User: I have an antibody Fv designed against the molecular chaperone TorD from Thermodesulfobacteriota, possibly a single domain of it.

Target sequence: MHQSSAVVAEQIVADRLSALLAGLAQSMDYPDLDWLTQEHWSWIKDLLDDLGWQAERQELPDTIDDDFLTALQVEYTRLFINAIPHVVAPPYGSVYLDSEGILYGPSAEKAKQFYRQQGFDLVGPNDIPDHLNHELRFVSLLLQDGRICEAEQFLRQCFHPWFGLFQDRVMGETKQPYYRVMVQLIKFFTKEEEEHDS

Starting design: VH: EVQLQQSGVELVRAGSSVKMSCKASGYISSSSSINWVKQRPGQGLEWIGYNYAGDSFVAYNEKFKGKTTLTVDKSSSTAYMQLRSLTSEDSAVYFCARAEIGDDGENKDYWGQGTTLTVSS VL: DIQMTQIPSSLSASLGDRVSISCRASQDINGFLNWYQQKPDGTIKLLIYFTEFLESGVPSRFSGSGSGTDYSLTISNLEQEDIATYFCQQALGVPFTFGGGTKLEIK

How does it sit?

Model: Structures and outcomes here are all computed, so each change in binding is a prediction rather than a measurement. Numbering runs sequentially along each chain, with HC marking the heavy chain and LC the light.

In CDR-H2, HC Phe57 nestles among target Tyr115, Phe120, Leu122, His134, Arg137, Phe138 and Leu141. Its neighbours HC Ser56 and Val58 pair backbone to backbone with target Val123 and Asp121. CDR-H1 reaches target Ala22 and Gln26, CDR-H3 lies by target Asp15 and Arg16, and the LC covers target Val8 and Gln11.

User: The first step is HC isoleucine 101 to valine. What happens?

Model: The isoleucine rests against target Asp15 and Gln144. Shortening it is predicted to be damaging, and valine yields no reliable pose. The extra carbon may be needed to fill the space between those helices.

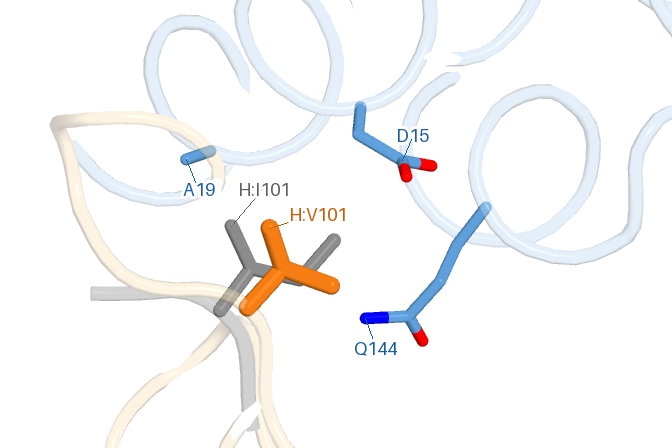
HC isoleucine 101 to valine near target Asp15, Ala19 and Gln144, with the old side chain gray, the new one orange and target residues blue. The close-ups each come from a single predicted structure, whose polar contacts are dashed; a bond that most other predictions lack is treated as absent in the text.

User: What about LC glycine 31 to asparagine?

Model: The glycine only grazes target Gln3. Predicted binding is stronger, and this becomes the baseline. Asparagine merely brushes target Ser4, so the contacts do not explain the gain.

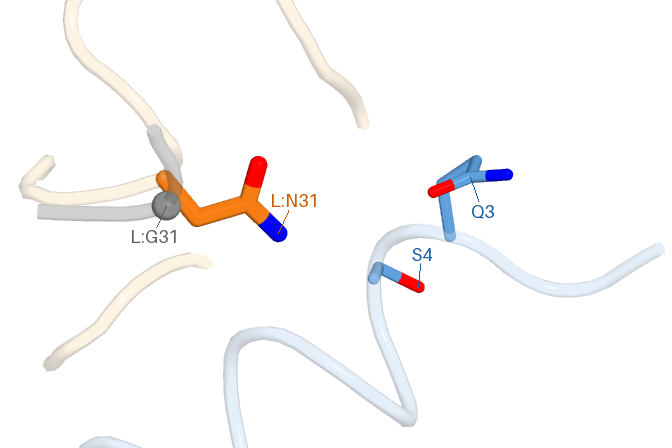
LC glycine 31 to asparagine, beside target Gln3 and Ser4.

User: And HC serine 31 to glutamine with HC glycine 105 to alanine?

Model: The serine makes a backbone hydrogen bond with target Gln144, while the glycine skims target Arg16. The pair is predicted to be severely damaging, with no dependable pose. Glutamine might crowd a snug site, but neither edit can be blamed individually.

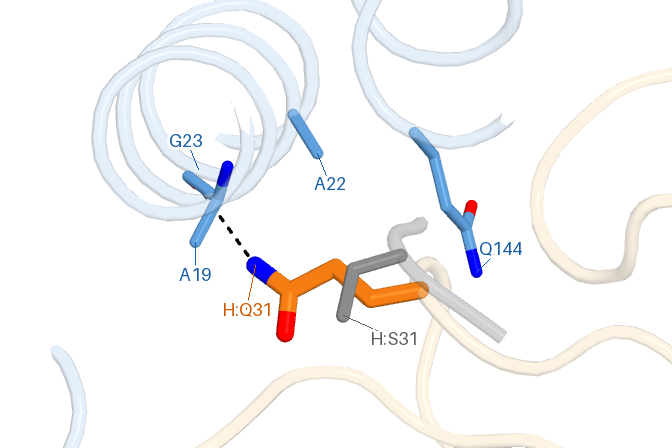
HC serine 31 to glutamine, with target Ala19, Ala22, Gly23 and Gln144.

User: How about HC tyrosine 27 to arginine plus LC asparagine 31 to aspartate?

Model: The tyrosine hydrogen-bonds to target Gln26 and leans on Trp35, and the asparagine lightly touches target Ser4. Predicted binding is much weaker, and the pose is uncertain. The lost ring or either new charge could be responsible.

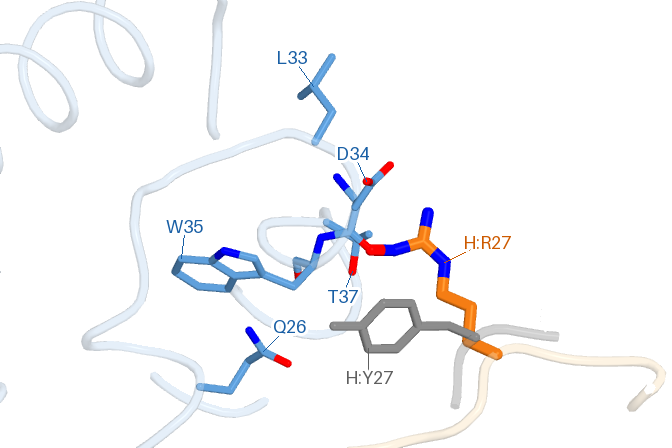
HC tyrosine 27 to arginine, near target Gln26 and Trp35.

User: What does HC valine 58 to proline do?

Model: The valine pairs its backbone with target Asp121 and lies against Asp121 and Val123. This edit is predicted to be highly damaging, leaving no trustworthy pose. Proline lacks an amide hydrogen and restricts the backbone, which probably disrupts the pairing.

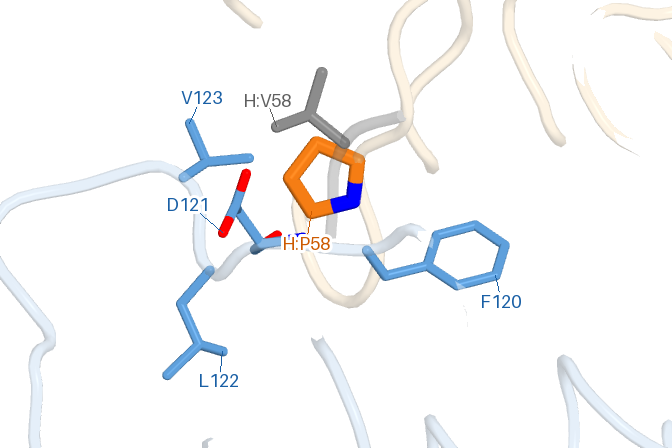
HC valine 58 to proline, laid onto the earlier pose beside target Asp121 and Val123.

User: And HC glycine 105 to tyrosine?

Model: The glycine hardly reaches target Arg16. Tyrosine is predicted to be advantageous and joins the baseline. Its ring settles on target Arg16, Ala19 and Leu20, likely covering helix surface that glycine leaves exposed. The gain comes despite HC Tyr27 losing its hydrogen bond to target Gln26.

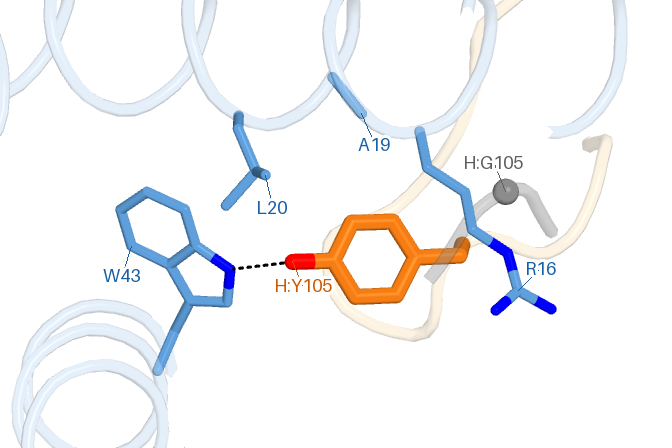
HC glycine 105 to tyrosine, with the old binder laid onto the new pose by target Arg16, Ala19 and Leu20.

User: What if HC serine 30 to threonine accompanies HC tyrosine 105 to glycine?

Model: The serine touches target Ala22 and Arg137, hydrogen-bonding to the latter, and the tyrosine covers target Arg16, Ala19 and Leu20. Predicted binding weakens. Threonine still touches Arg137 but bonds to the Ala22 backbone instead, while glycine holds no lasting contact. Undoing the previous gain is a plausible cause, though threonine's own effect is unknown.

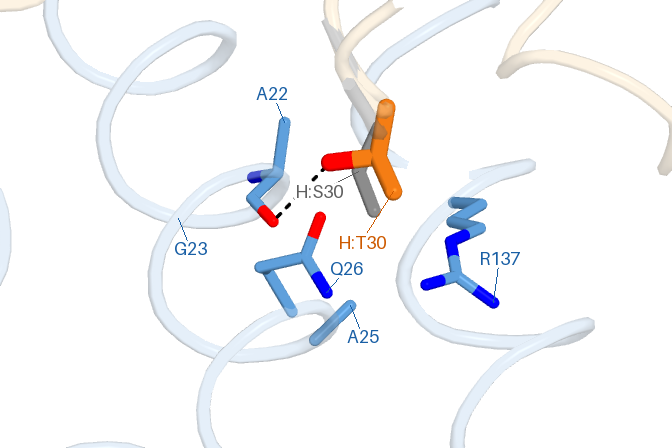
HC serine 30 to threonine, near target Ala22 and Arg137.

User: How does HC serine 30 to proline fare?

Model: The baseline serine still contacts target Ala22 and hydrogen-bonds to Arg137. With proline, predicted binding is much stronger, so it is carried forward. The ring sits against target Ala22, Gly23 and Gln26, and HC Tyr52 gains contact with target Ser140 and a hydrogen bond to Gln144. Proline probably fits the shallow surface left by alanine and glycine, and may also stiffen the loop.

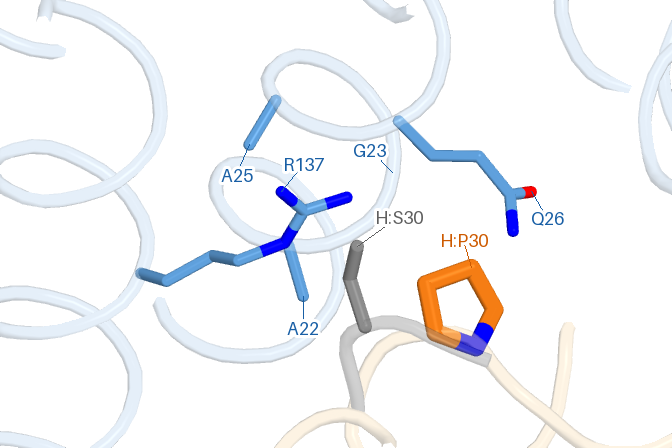
HC serine 30 to proline, with target Ala22, Gly23, Gln26 and Arg137.

User: And HC valine 58 to arginine?

Model: Valine has its backbone bond to target Asp121 and rests on Asp121 and Val123. The edit is predicted to be damaging. Arginine keeps the bond and the Val123 contact, but stops packing against Asp121 and forms no salt bridge. A compact, branched side chain likely suits this strand-like pairing better.

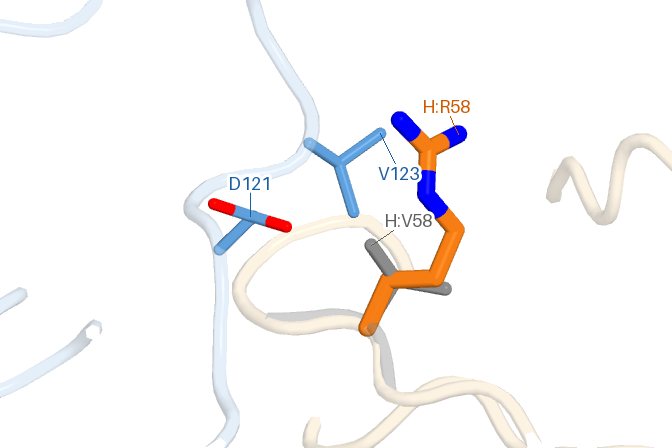
HC valine 58 to arginine, beside target Asp121 and Val123.

User: What about HC asparagine 107 to arginine with LC phenylalanine 32 to methionine?

Model: The asparagine has no persistent target contact, while the phenylalanine meets target Gln11, Asp145 and Gly146. Together the edits are predicted to be advantageous, and both enter the baseline. Arginine forms a salt bridge with target Asp15 and a hydrogen bond to the Gln144 backbone, and methionine retains only Gln11. Elsewhere, LC Asn31 reaches target Val8, while HC Asp103 leaves target Trp43. The charge pairing is an appealing explanation, but neither edit is tested alone.

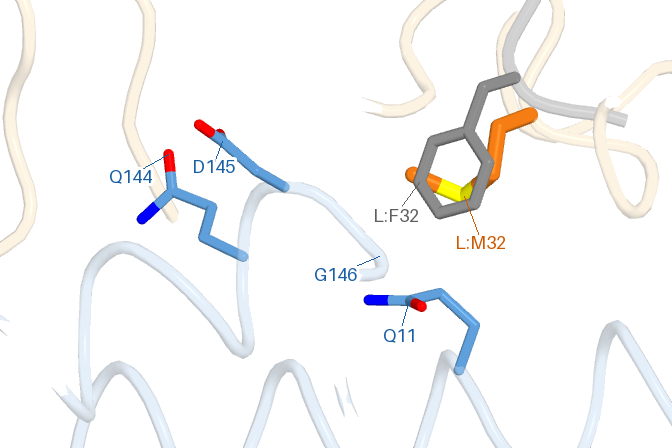
LC phenylalanine 32 to methionine, near target Gln11, Asp145 and Gly146.

User: And HC tyrosine 52 to leucine?

Model: The tyrosine hydrogen-bonds to target Ser140 and Gln144 and lies on Ser140 and Leu141. Leucine makes predicted binding weaker. Only the Leu141 contact survives, and HC Phe57 loses its own contact with that residue. The site seems to need both the ring's reach and its hydroxyl.

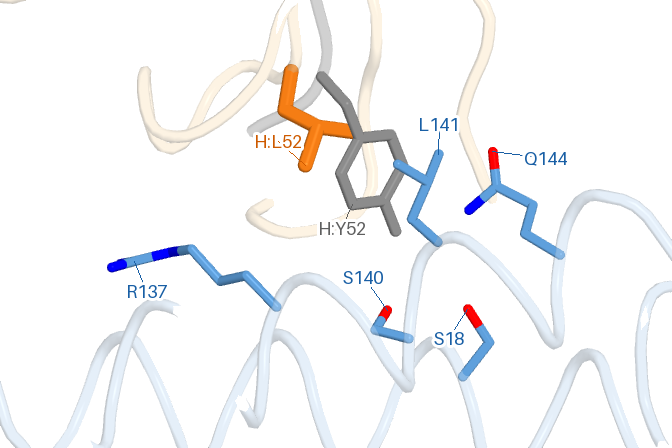
HC tyrosine 52 to leucine, with target Ser140, Leu141 and Gln144.

User: What comes of HC tyrosine 105 to phenylalanine plus LC leucine 92 to threonine?

Model: The tyrosine now rests on target Arg16 and Ala19. The leucine touches target Gly146 and makes a backbone hydrogen bond with Arg147. The pair is predicted to be tolerated, and the baseline stays. Phenylalanine preserves the ring contacts, while threonine keeps the bond but loses Gly146. The hydroxyl at HC 105 looks dispensable, though gains and losses elsewhere could be cancelling.

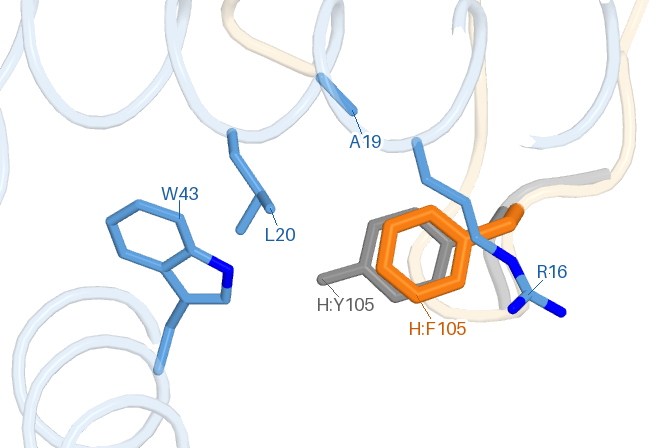
HC tyrosine 105 to phenylalanine, by target Arg16, Ala19 and Leu20.

User: How about HC aspartate 55 to tryptophan?

Model: The aspartate only skims target Val123 and Gly124. Predicted binding is weaker after the edit. Tryptophan scarcely reaches Val123, and LC Leu92, Gly93 and Val94 lose contacts with target Gly146, Asp145 and Phe120, respectively. The bulky ring may shift the pose without finding a pocket.

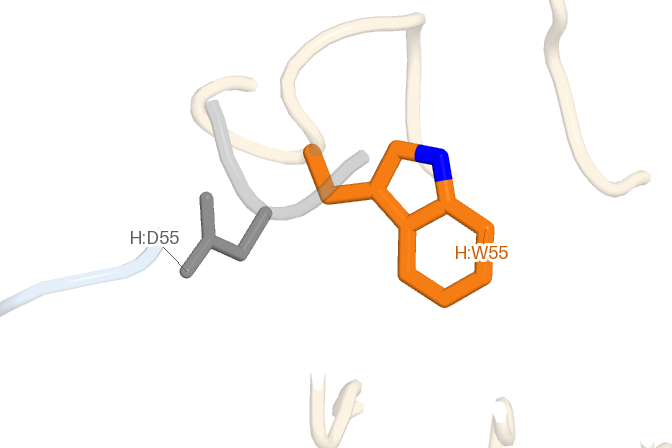
HC aspartate 55 to tryptophan, with no target residue close enough to draw.

User: And HC tyrosine 105 to tryptophan?

Model: Tyrosine lies over target Arg16 and Ala19. Predicted binding is essentially unchanged, so tyrosine stays. Tryptophan keeps those contacts and adds target Leu20, suggesting that this patch accepts various aromatic rings without rewarding extra size.

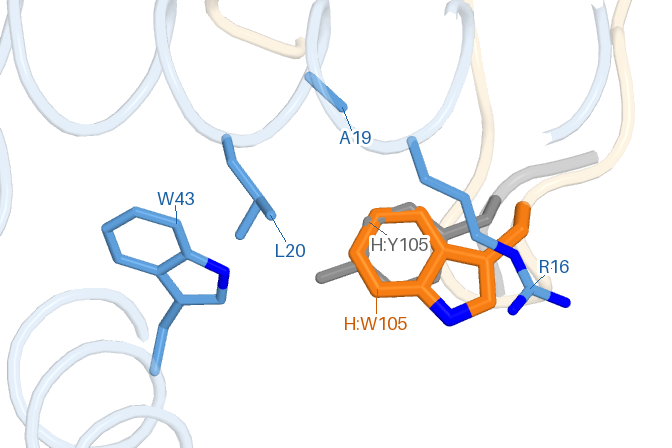
HC tyrosine 105 to tryptophan, near target Arg16, Ala19 and Leu20.

User: What about LC phenylalanine 50 to asparagine?

Model: The phenylalanine spans target Val8, Gln11, Ile12 and Asp15. The edit is predicted to be tolerated and leaves the baseline in place. Asparagine trades that packing for a hydrogen bond to Asp15, and LC Asn31 gains target Val7. These new contacts may offset the lost ring.

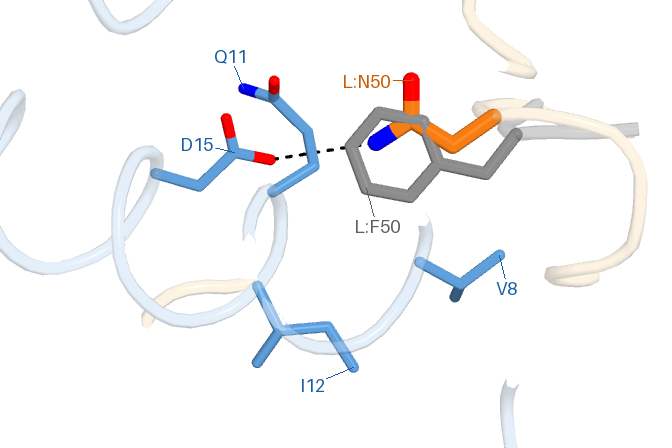
LC phenylalanine 50 to asparagine, with target Val8, Gln11, Ile12 and Asp15.

User: Which design is best overall?

Model: It is the one carrying HC Pro30, Tyr105 and Arg107 with LC Asn31 and Met32. Its predicted binding is much stronger than the starting design's, and its interface is modelled with confidence.

Final design: VH: EVQLQQSGVELVRAGSSVKMSCKASGYISPSSSINWVKQRPGQGLEWIGYNYAGDSFVAYNEKFKGKTTLTVDKSSSTAYMQLRSLTSEDSAVYFCARAEIGDDYERKDYWGQGTTLTVSS VL: DIQMTQIPSSLSASLGDRVSISCRASQDINNMLNWYQQKPDGTIKLLIYFTEFLESGVPSRFSGSGSGTDYSLTISNLEQEDIATYFCQQALGVPFTFGGGTKLEIK

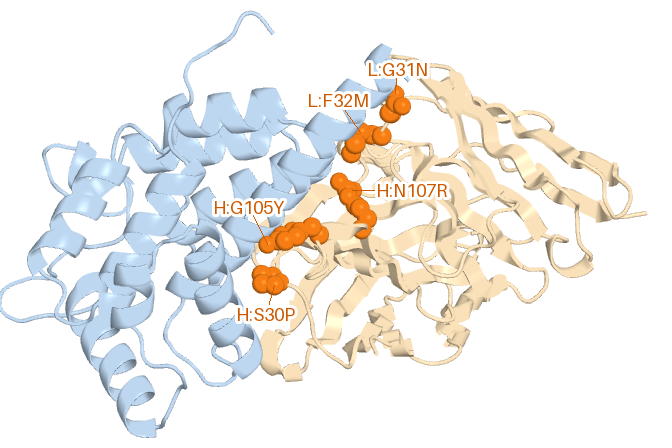
The whole final complex, with the target pale blue, the binder pale orange and side chains that differ from the start as orange spheres.

User: So what does this target want from a binder?

Model: The predictions favor an intact CDR-H2 core. HC Phe57, never edited, fills the largely hydrophobic pocket around target Phe120 and Leu141. Compact HC Val58 supports the backbone pairing, and HC Tyr52 offers a hydrogen-bonding ring to target Ser140 and Gln144.

Along the target helix from Asp15 to Gln26, they favor proline at HC 30, isoleucine at HC 101 and an aromatic at HC 105. Positively charged HC Arg107 opposite target Asp15 is favored in combination with LC Met32. Asparagine beats glycine at LC 31, while LC 50 accepts either a ring or a hydrogen-bonding amide.

They disfavor proline or arginine at HC 58, leucine at HC 52, valine at HC 101 and tryptophan at HC 55. HC Gln31 with Ala105, and HC Arg27 with LC Asp31, are strongly disfavored as pairs.